# Reading a minibinder's interface with a response regulator

The starting design is a helical minibinder of 64 residues, modelled against a response regulator transcription factor from an uncultured Faecalibaculum species.

Target sequence, possibly one domain of the protein: MRVLVIEDEETLARLIESRLKRENYEVAVALEGDAGLLEALRGIYDLIILDVMLPGTSGFDILSELKQRRIPSRVIMLTARGALEDKLHGLKAGADDYVTKPFHLEELAARVNVQLRQQGANGRTAGDLELADQSNLLVCRTTGKSIELSARELGVMEYLLSHPQQILSRDQILDRVWGLDSDVTANNLEAYLSFLRRKLHSIGSAAAIKAVRGLGYRLEIKDA

Starting design: SREAREFRREVRELLRQARRLGNKALVKFIKRELKKVKPGNWKRMIRKMRENVEIQRRLKKKRQ

Computed backbone of the complex, before any changes:
């Protein structure tokens, strides 16, 4: 699980980073709004901790850009003081949670765990599919059939399962699964998607990986 | 090659736009991404950088 912290107070940002690393999260830090937005737009973070008050681009403007571009990250806002209007603004802009400063690091860590538990459950199950706990085994719950995934197939499948029915761009999948400095070509991704489609068919799943022309790929599922 | 000249032209334009915006984070971002560019991904990387430049340009305009 990858977390981005966008917070201009370096001491606080490093305390949050250190606390979350004890939970075994991968953590990146951005100390200003413009850098934070550039990093967040890469689309590889499962959760973003986003201070409202930042030099450069404000936290609310960052949140707005992330939602307009359908970045799949969960967002916890850090607010200086909770005027009701600030909380309502955050909810209207699509924040998943908010925390009022000052806060205890344990409270923030607990809220991060809640948000990532929800995404972790989505990354394990959707429709008739389940990734068996801490394994490379993809199970169709309706047929009882299962199949092993390669490491890259597992990464792609996990990402799709964590965002069911959501269009994920080719760049988002490549960056998430192969990393940002990978020399992976479009042909490599298509090969893994082809393998996954065959594996879904072989276990009798009703789920399908659909290409959406000009936009990316979506895991289509039949039931909730 | 033709692709190399095209790539260099795109990079110059992106950096020129970022500098005109006065956006140090954007210039640093472009330079960092350029270190990752390879023959197989350069068009994708240019497109992503151009998209980010446009977003930062719009946000600067909004703040004015």
């Amino acid at each position: 699980m990858r977390v981005l912290v966008i917070e201009d107070e370096e001491t606080l940002a490093r305390l949050i980073e250190s606390r979350l690393k004890r939970e075994n999260y991968e953590v990146a830090v951005a100390l200003e709004g413009d850098a934070g937005l550039l990093e967040a737009l890469r689309g590889i973070y499962d959760l973003i901790i986003l201070d409202v008050m930042l030099p450069g681009t404000s936290g609310f403007d960052i949140l707005s850009e992330l939602k307009q571009r359908r970045i799949p990250s969960r967002v916890i806002m850090l607010t200086a003081r909770g005027a009701l209007e600030d909380k309502l603004h955050g909810l209207k802009a699509g924040a998943d949670d908010y925390v009022t400063k000052p806060f205890h690091l344990e409270e923030l860590a607990a809220r991060v765990n809640v948000q990532l538990r929800q995404q972790g459950a989505n990354g394990r199950t959707a429709g008739d599919l389940e990734l068996a706990d801490q394994s490379n085994l993809l199970v169709c719950r309706t047929t009882g059939k299962s199949i092993e995934l390669s490491a890259r197939e597992l990464g792609v499948m996990e990402y799709l399962l964590s965002h069911p029915q959501q269009i994920l761009s080719r760049d988002q999948i490549l960056d998430r699964v192969w990393g940002l400095d990978s020399d992976v070509t479009a042909n490599n991704l298509e090969a893994y998607l082809s393998f996954l489609r065959r594996k879904l068919h072989s276990i009798g799943s009703a789920a399908a990986i659909k290409a959406v022309r000009g936009l990316g790929y979506r895991l289509e599922i039949k039931d909730a | 090659s033709r692709e190399a000249r095209e790539f260099r032209r795109e990079v110059r334009e992106l950096l020129r736009q970022a500098r005109r915006l006065g956006n140090k984070a954007l210039v640093k971002f472009i330079k960092r991404e350029l270190k990752k560019v390879k023959p197989g991904n350069w068009k994708r990387m240019i497109r992503k950088m151009r998209e980010n430049v446009e977003i930062q340009r719009r946000l600067k305009k909004k703040r004015q």

The binder rests on its second and third helices. Helix 2 covers target D34, A35 and L38, while helix 3 lines up basic side chains with target D61, E65, D171 and D175. Every structure and outcome here reflects a computed view of the interface, and none comes from an experiment. Each step edits the current lead, the best design so far.

## The contact helices and adjoining loops

Q: What does F29->L in helix 2 do?

A: It is predicted to impair binding. Binder F29 lies against target L38, and the variant has no reliable pose. Leucine is also hydrophobic, but may not replace the ring's broad surface.

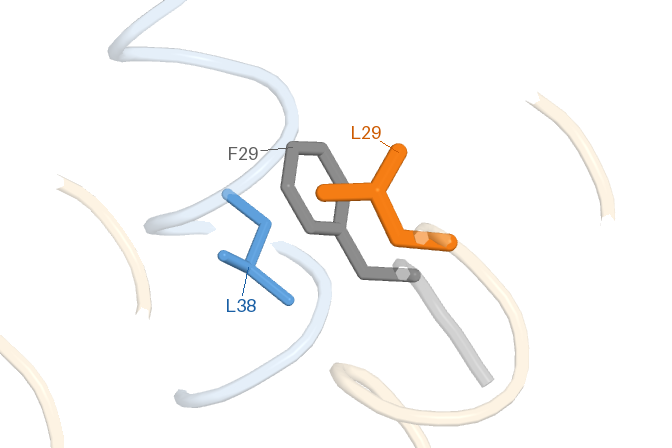
F29->L beside target L38, with the old side chain in gray, the new one in orange and target residues in blue. The close-ups each come from a single predicted structure, whose polar contacts are dashed; the description keeps to bonds found in a majority of the models.

Q: How does I55->L in helix 3 fare?

A: It ranks far lower. Binder I55 sits among target L41, E65 and R69, whereas the leucine variant cannot be placed with confidence. The two side chains are the same size, which suggests that the position of the branch matters.

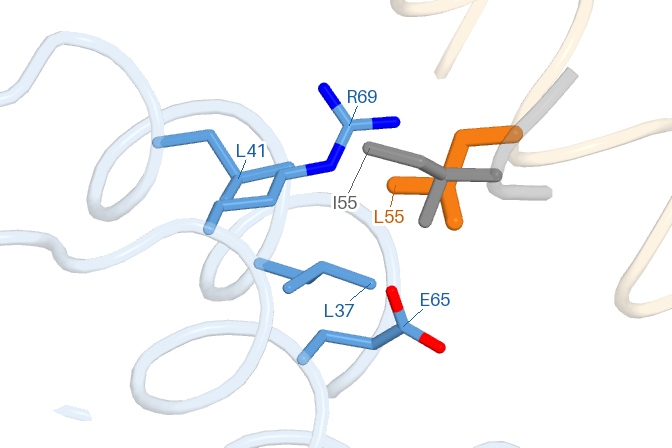
I55->L with target L37, L41, E65 and R69.

Q: What follows from K48->N + E51->Y, both in helix 3?

A: Predicted binding is greatly reduced. Binder K48 forms a salt bridge with target D175, as binder E51 does with target R69. Removing both charges could explain the variant's uncertain pose, though their shares cannot be separated.

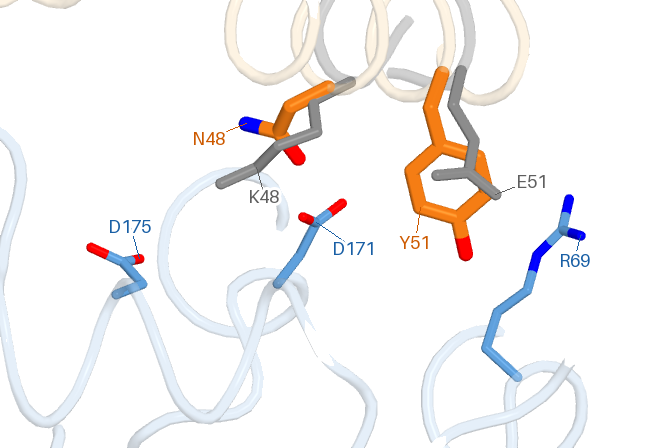
K48->N + E51->Y with target R69, D171 and D175.

Q: What about K36->V + I55->H, in helices 2 and 3?

A: The pair underperforms badly in silico. In the current lead, K36 touches target D181 and lies near the like-charged target R42. No dependable pose emerges to show what valine does there, and polar histidine may suit the packing site of binder I55 poorly.

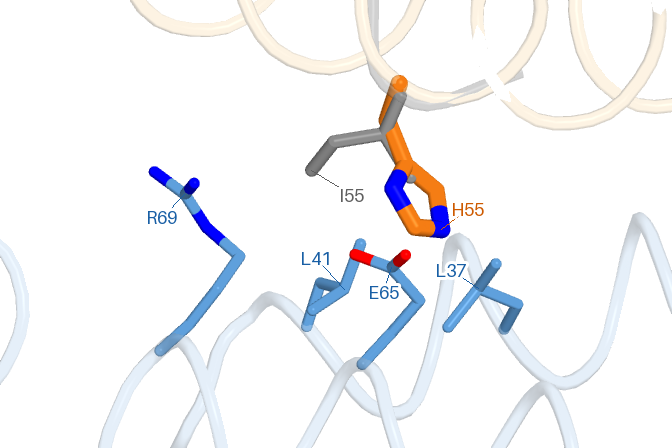
I55->H overlaid on the earlier pose, with target L37, L41, E65 and R69.

Q: How does K36->F + I55->W compare with the current lead?

A: It ranks far lower, and its placement is unresolved. Tryptophan may be too bulky for the space by target L41, E65 and R69, but the phenylalanine could also contribute.

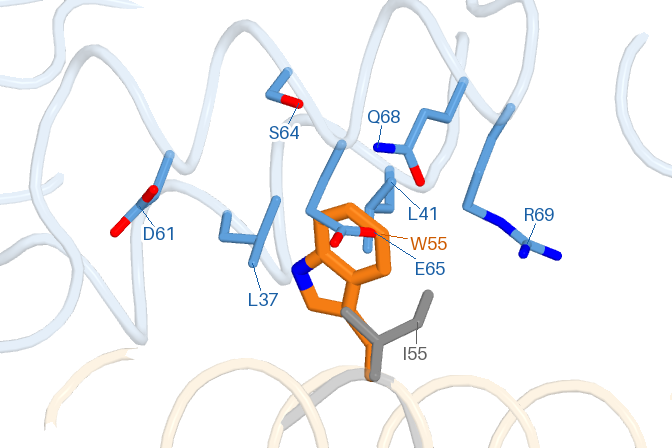
I55->W overlaid on the earlier pose, with target residues including L41, E65 and R69.

Q: What is the effect of R44->M in helix 3?

A: The edit is predicted to be deleterious. Binder R44 lies along target D171 and L174 and pairs with target D175. Methionine offers a long chain without the charge, so the salt bridge is a likely loss, although no trustworthy pose shows the new contacts.

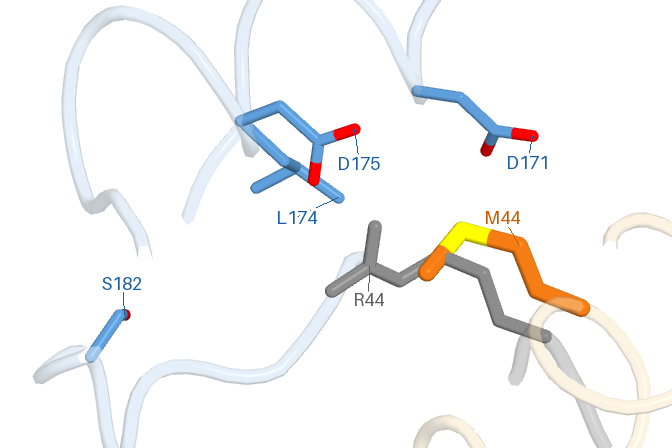
R44->M with target D171, L174, D175 and S182.

Q: What happens with K38->R + E51->Y, in a loop and helix 3?

A: Predicted binding is sharply reduced, and the pose is uncertain. Binder K38 rests on target D183, and arginine preserves its charge, whereas tyrosine cannot keep the salt bridge to target R69. That makes E51->Y a suspect, but it is not tested alone.

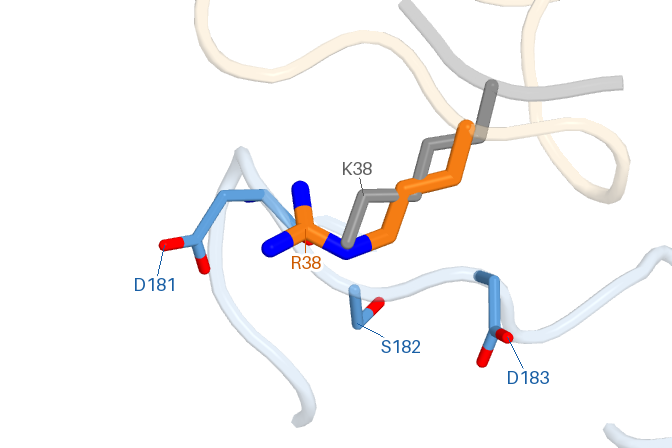
K38->R with target D181, S182 and D183.

Q: Where does N23->E, in the loop before helix 2, rank?

A: Far lower than the current lead. Binder N23 hydrogen-bonds to target D34. The variant finds no convincing pose, plausibly because glutamate brings a negative charge up to that aspartate.

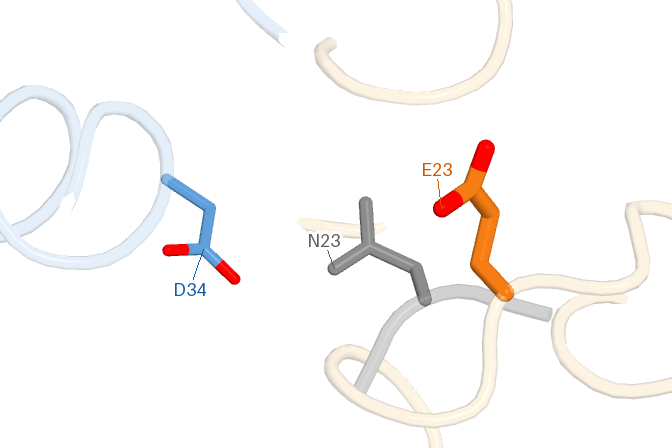
N23->E beside target D34.

Q: And N52->E in helix 3?

A: This is predicted to impair binding severely. Binder N52 sits against target L38, where burying a charge would probably be costly. With no reliable pose for the variant, that remains an inference.

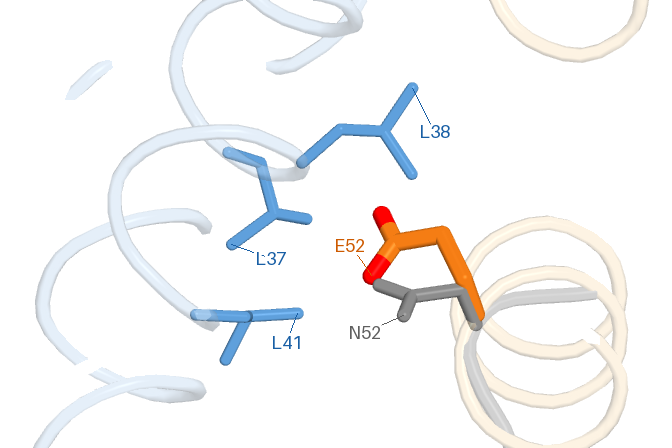
N52->E overlaid on the earlier pose, with target L37, L38 and L41.

Q: What does R44->V do in helix 3?

A: It underperforms in silico and cannot be docked confidently. Valine and methionine differ in shape, yet neither can form the salt bridge to target D175, which points to a need for charge here.

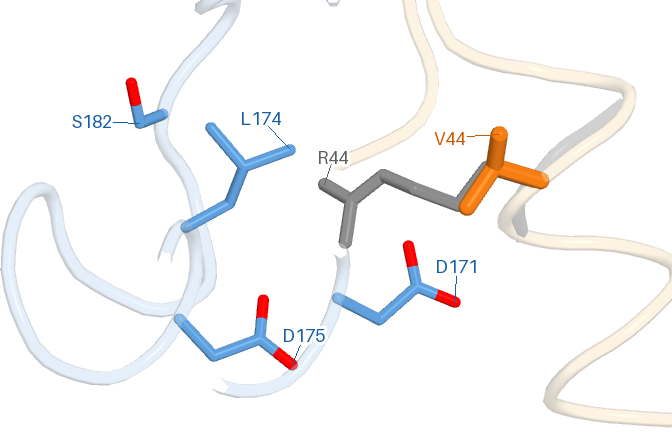
R44->V overlaid on the earlier pose, with target D171, L174, D175 and S182.

Q: How does N23->H + E51->M fare?

A: It ranks lower, so the starting design remains the current lead. Binder H23 and M51 still touch target D34 and R69, respectively, but without the hydrogen bond and salt bridge. Binder A25 also loses target A35, and binder L26 loses target L38. A new hydrogen bond from binder R44 to the backbone of target V184 apparently does not compensate.

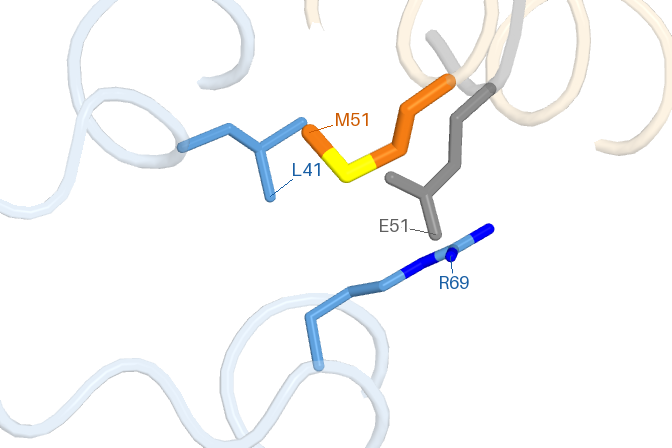
E51->M with target L41 and R69.

## In and around the binder's turn between helices 2 and 3

Q: What comes of V11->A + M45->Y, in helices 1 and 3?

A: Predicted binding is improved, and both edits enter the current lead. Neither original residue contacts the target steadily, nor does A11. Binder Y45, however, lies against target L180 and hydrogen-bonds to its backbone. Binder R63 gains a salt bridge to target D34, and binder R32 and K36 no longer crowd target R42. The tyrosine's reach is a plausible cause, but neither edit is isolated.

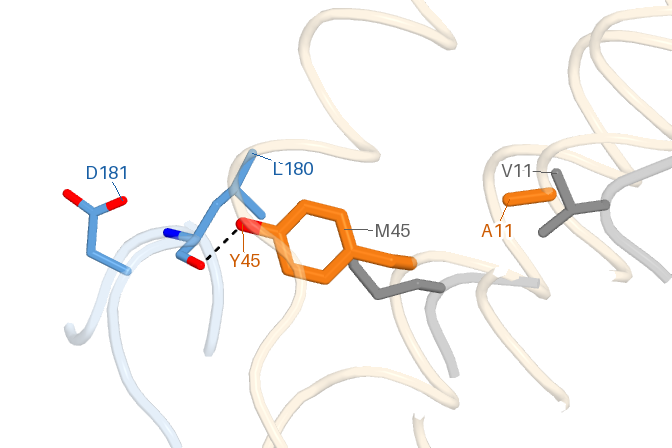
V11->A + M45->Y with target L180 and D181.

Q: What does W42->R, early in binder helix 3, do?

A: It strongly outperforms the current lead in silico and is carried forward. Neither side chain has a steady target contact. Binder F29 now reaches target R42, but binder R32 and K36 again approach that like charge, and binder K38 and Y45 lose hydrogen bonds to the target backbone. These mixed changes do not explain so large a gain.

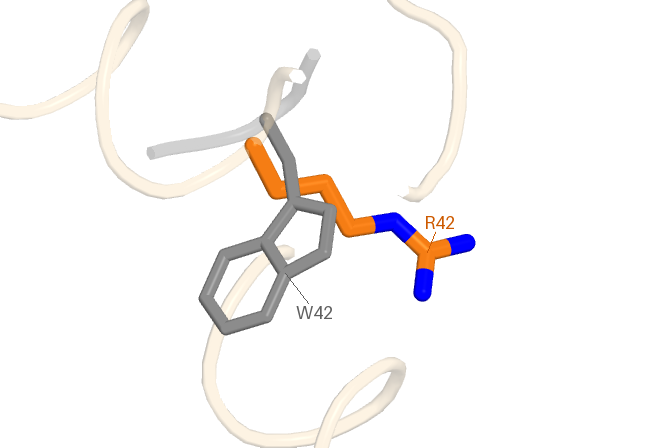
W42->R, with no target residue near enough to be drawn.

Q: What about L34->K in helix 2?

A: The edit is predicted to be beneficial and joins the current lead. This position makes no lasting contact before or after, but the backbone of binder G40 gains a hydrogen bond to target D183. The effect may be indirect, or extra positive charge may suit this largely acidic site.

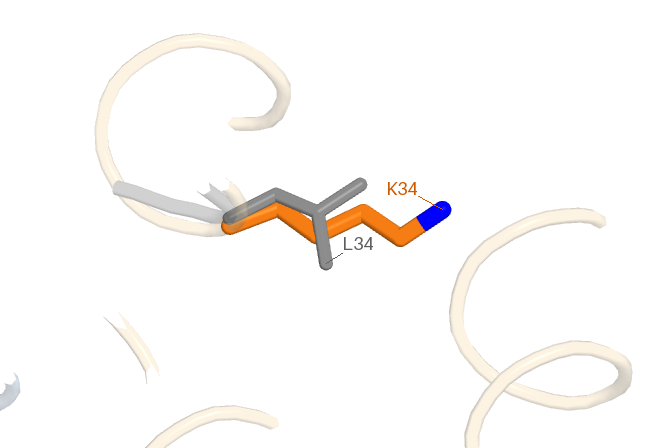
L34->K, with no target residue close enough to show.

Q: How does N41->K, near the start of helix 3, compare?

A: It ranks far lower and is dropped. Binder N41 nestles against target L180 and hydrogen-bonds to the backbone of target L180 and S182; lysine bonds to target S182 and V184 instead. Binder K38 and R44 gain salt bridges, but helix 2 loses contacts with target L38, E39 and R42. The longer side chain may shift the binder at that helix's expense.

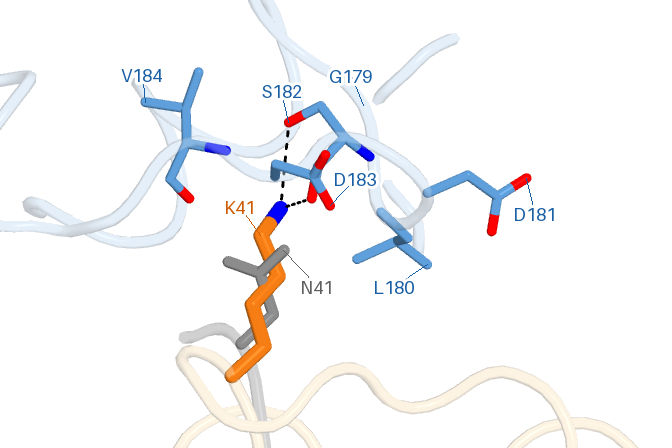
N41->K with the target loop from G179 to V184.

## The target's helical face

Q: What is the result of F29->V in helix 2?

A: Predicted binding is reduced. In the current lead, F29 spans target L38, E39 and R42, while valine reaches only L38. Helix 3 gains some packing, but binder G40 loses its bond to target D183. As with leucine, the smaller surface seems a poor substitute for the ring.

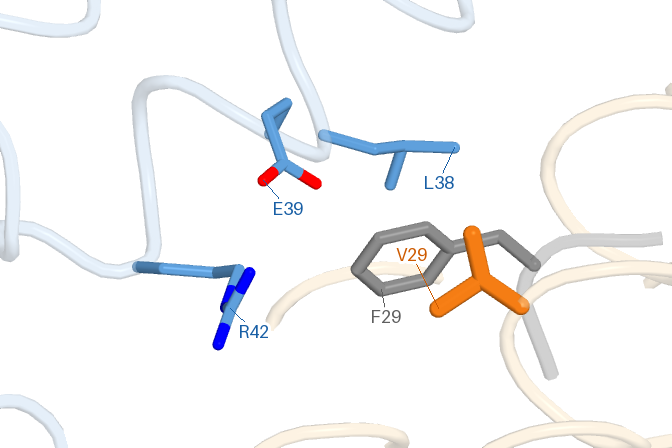
F29->V with target L38, E39 and R42.

Q: What follows from F29->L + R63->A, in helices 2 and 3?

A: The pair is predicted to be strongly deleterious. Binder L29 keeps only target L38, A63 gives up the contact with target G56, and binder R32 loses its salt bridge to target E39. Added packing elsewhere and less like-charge crowding at target R42 apparently fall short. F29->L also ranks lower in the starting design, but each edit's share here is unknown.

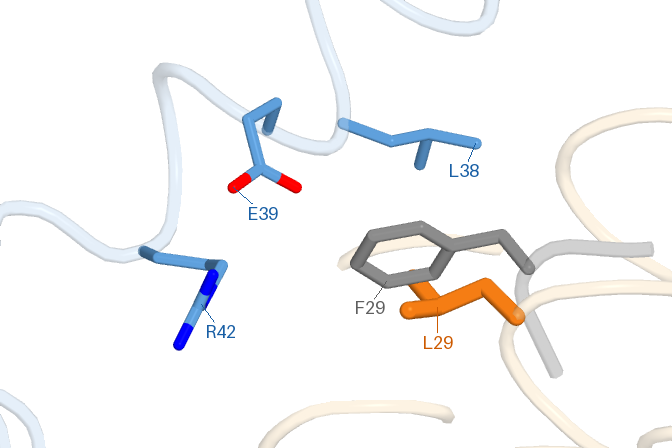
F29->L with target L38, E39 and R42.

Q: Where does I55->V in helix 3 rank?

A: About level, so the current lead stays. Binder I55 touches target E65 and R69, and valine retains only E65. Both side chains branch at the beta carbon, which may be why valine is tolerated and leucine is not, though leucine is tested in a different design.

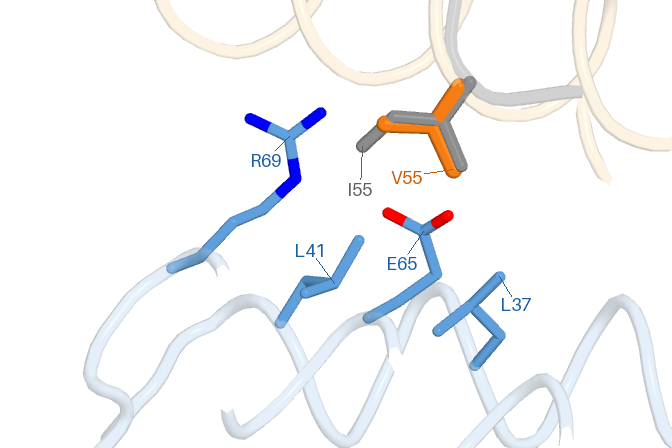
I55->V with target L37, L41, E65 and R69.

## The whole interface

The best design carries V11->A + L34->K + W42->R + M45->Y. It ranks far higher than the start, and its interface is predicted with confidence.

Final design: SREAREFRREARELLRQARRLGNKALVKFIKREKKKVKPGNRKRYIRKMRENVEIQRRLKKKRQ

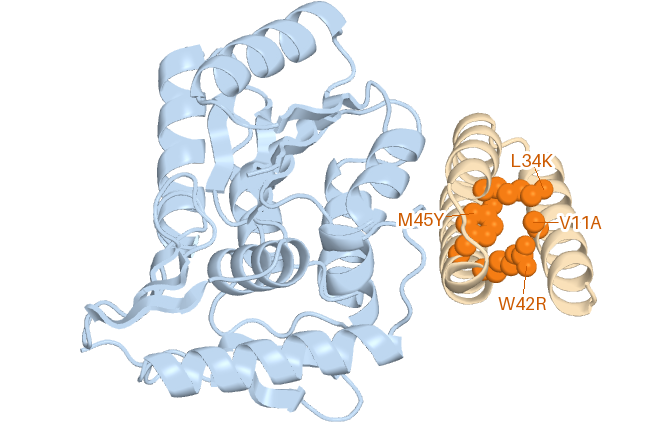
The final complex, with the target in pale blue, the binder in pale orange and side chains that differ from the start as orange spheres.

On the target's helical face, the predictions favor an aromatic ring at binder position 29, over target L38, E39 and R42, and a compact, beta-branched residue at 55. They prefer neutral asparagine at binder 23, beside target D34, and at binder 52, against target L38.

Along helix 3, they favor complementary charges: binder R44 and probably K48 for target D175, and probably binder E51 for target R69. Binder R47, R58 and K62 also pair with target acids, though no step tests them. At the target loop around L180, the favored design uses binder N41 and Y45, the latter introduced together with A11. Outside direct contact, basic residues at binder 34 and 42 rank above the original hydrophobic ones.

The predictions argue against glutamate at binder 23 or 52, smaller aliphatic residues at 29, lysine at 41, uncharged replacements at 44, and leucine or, less certainly, rings at 55.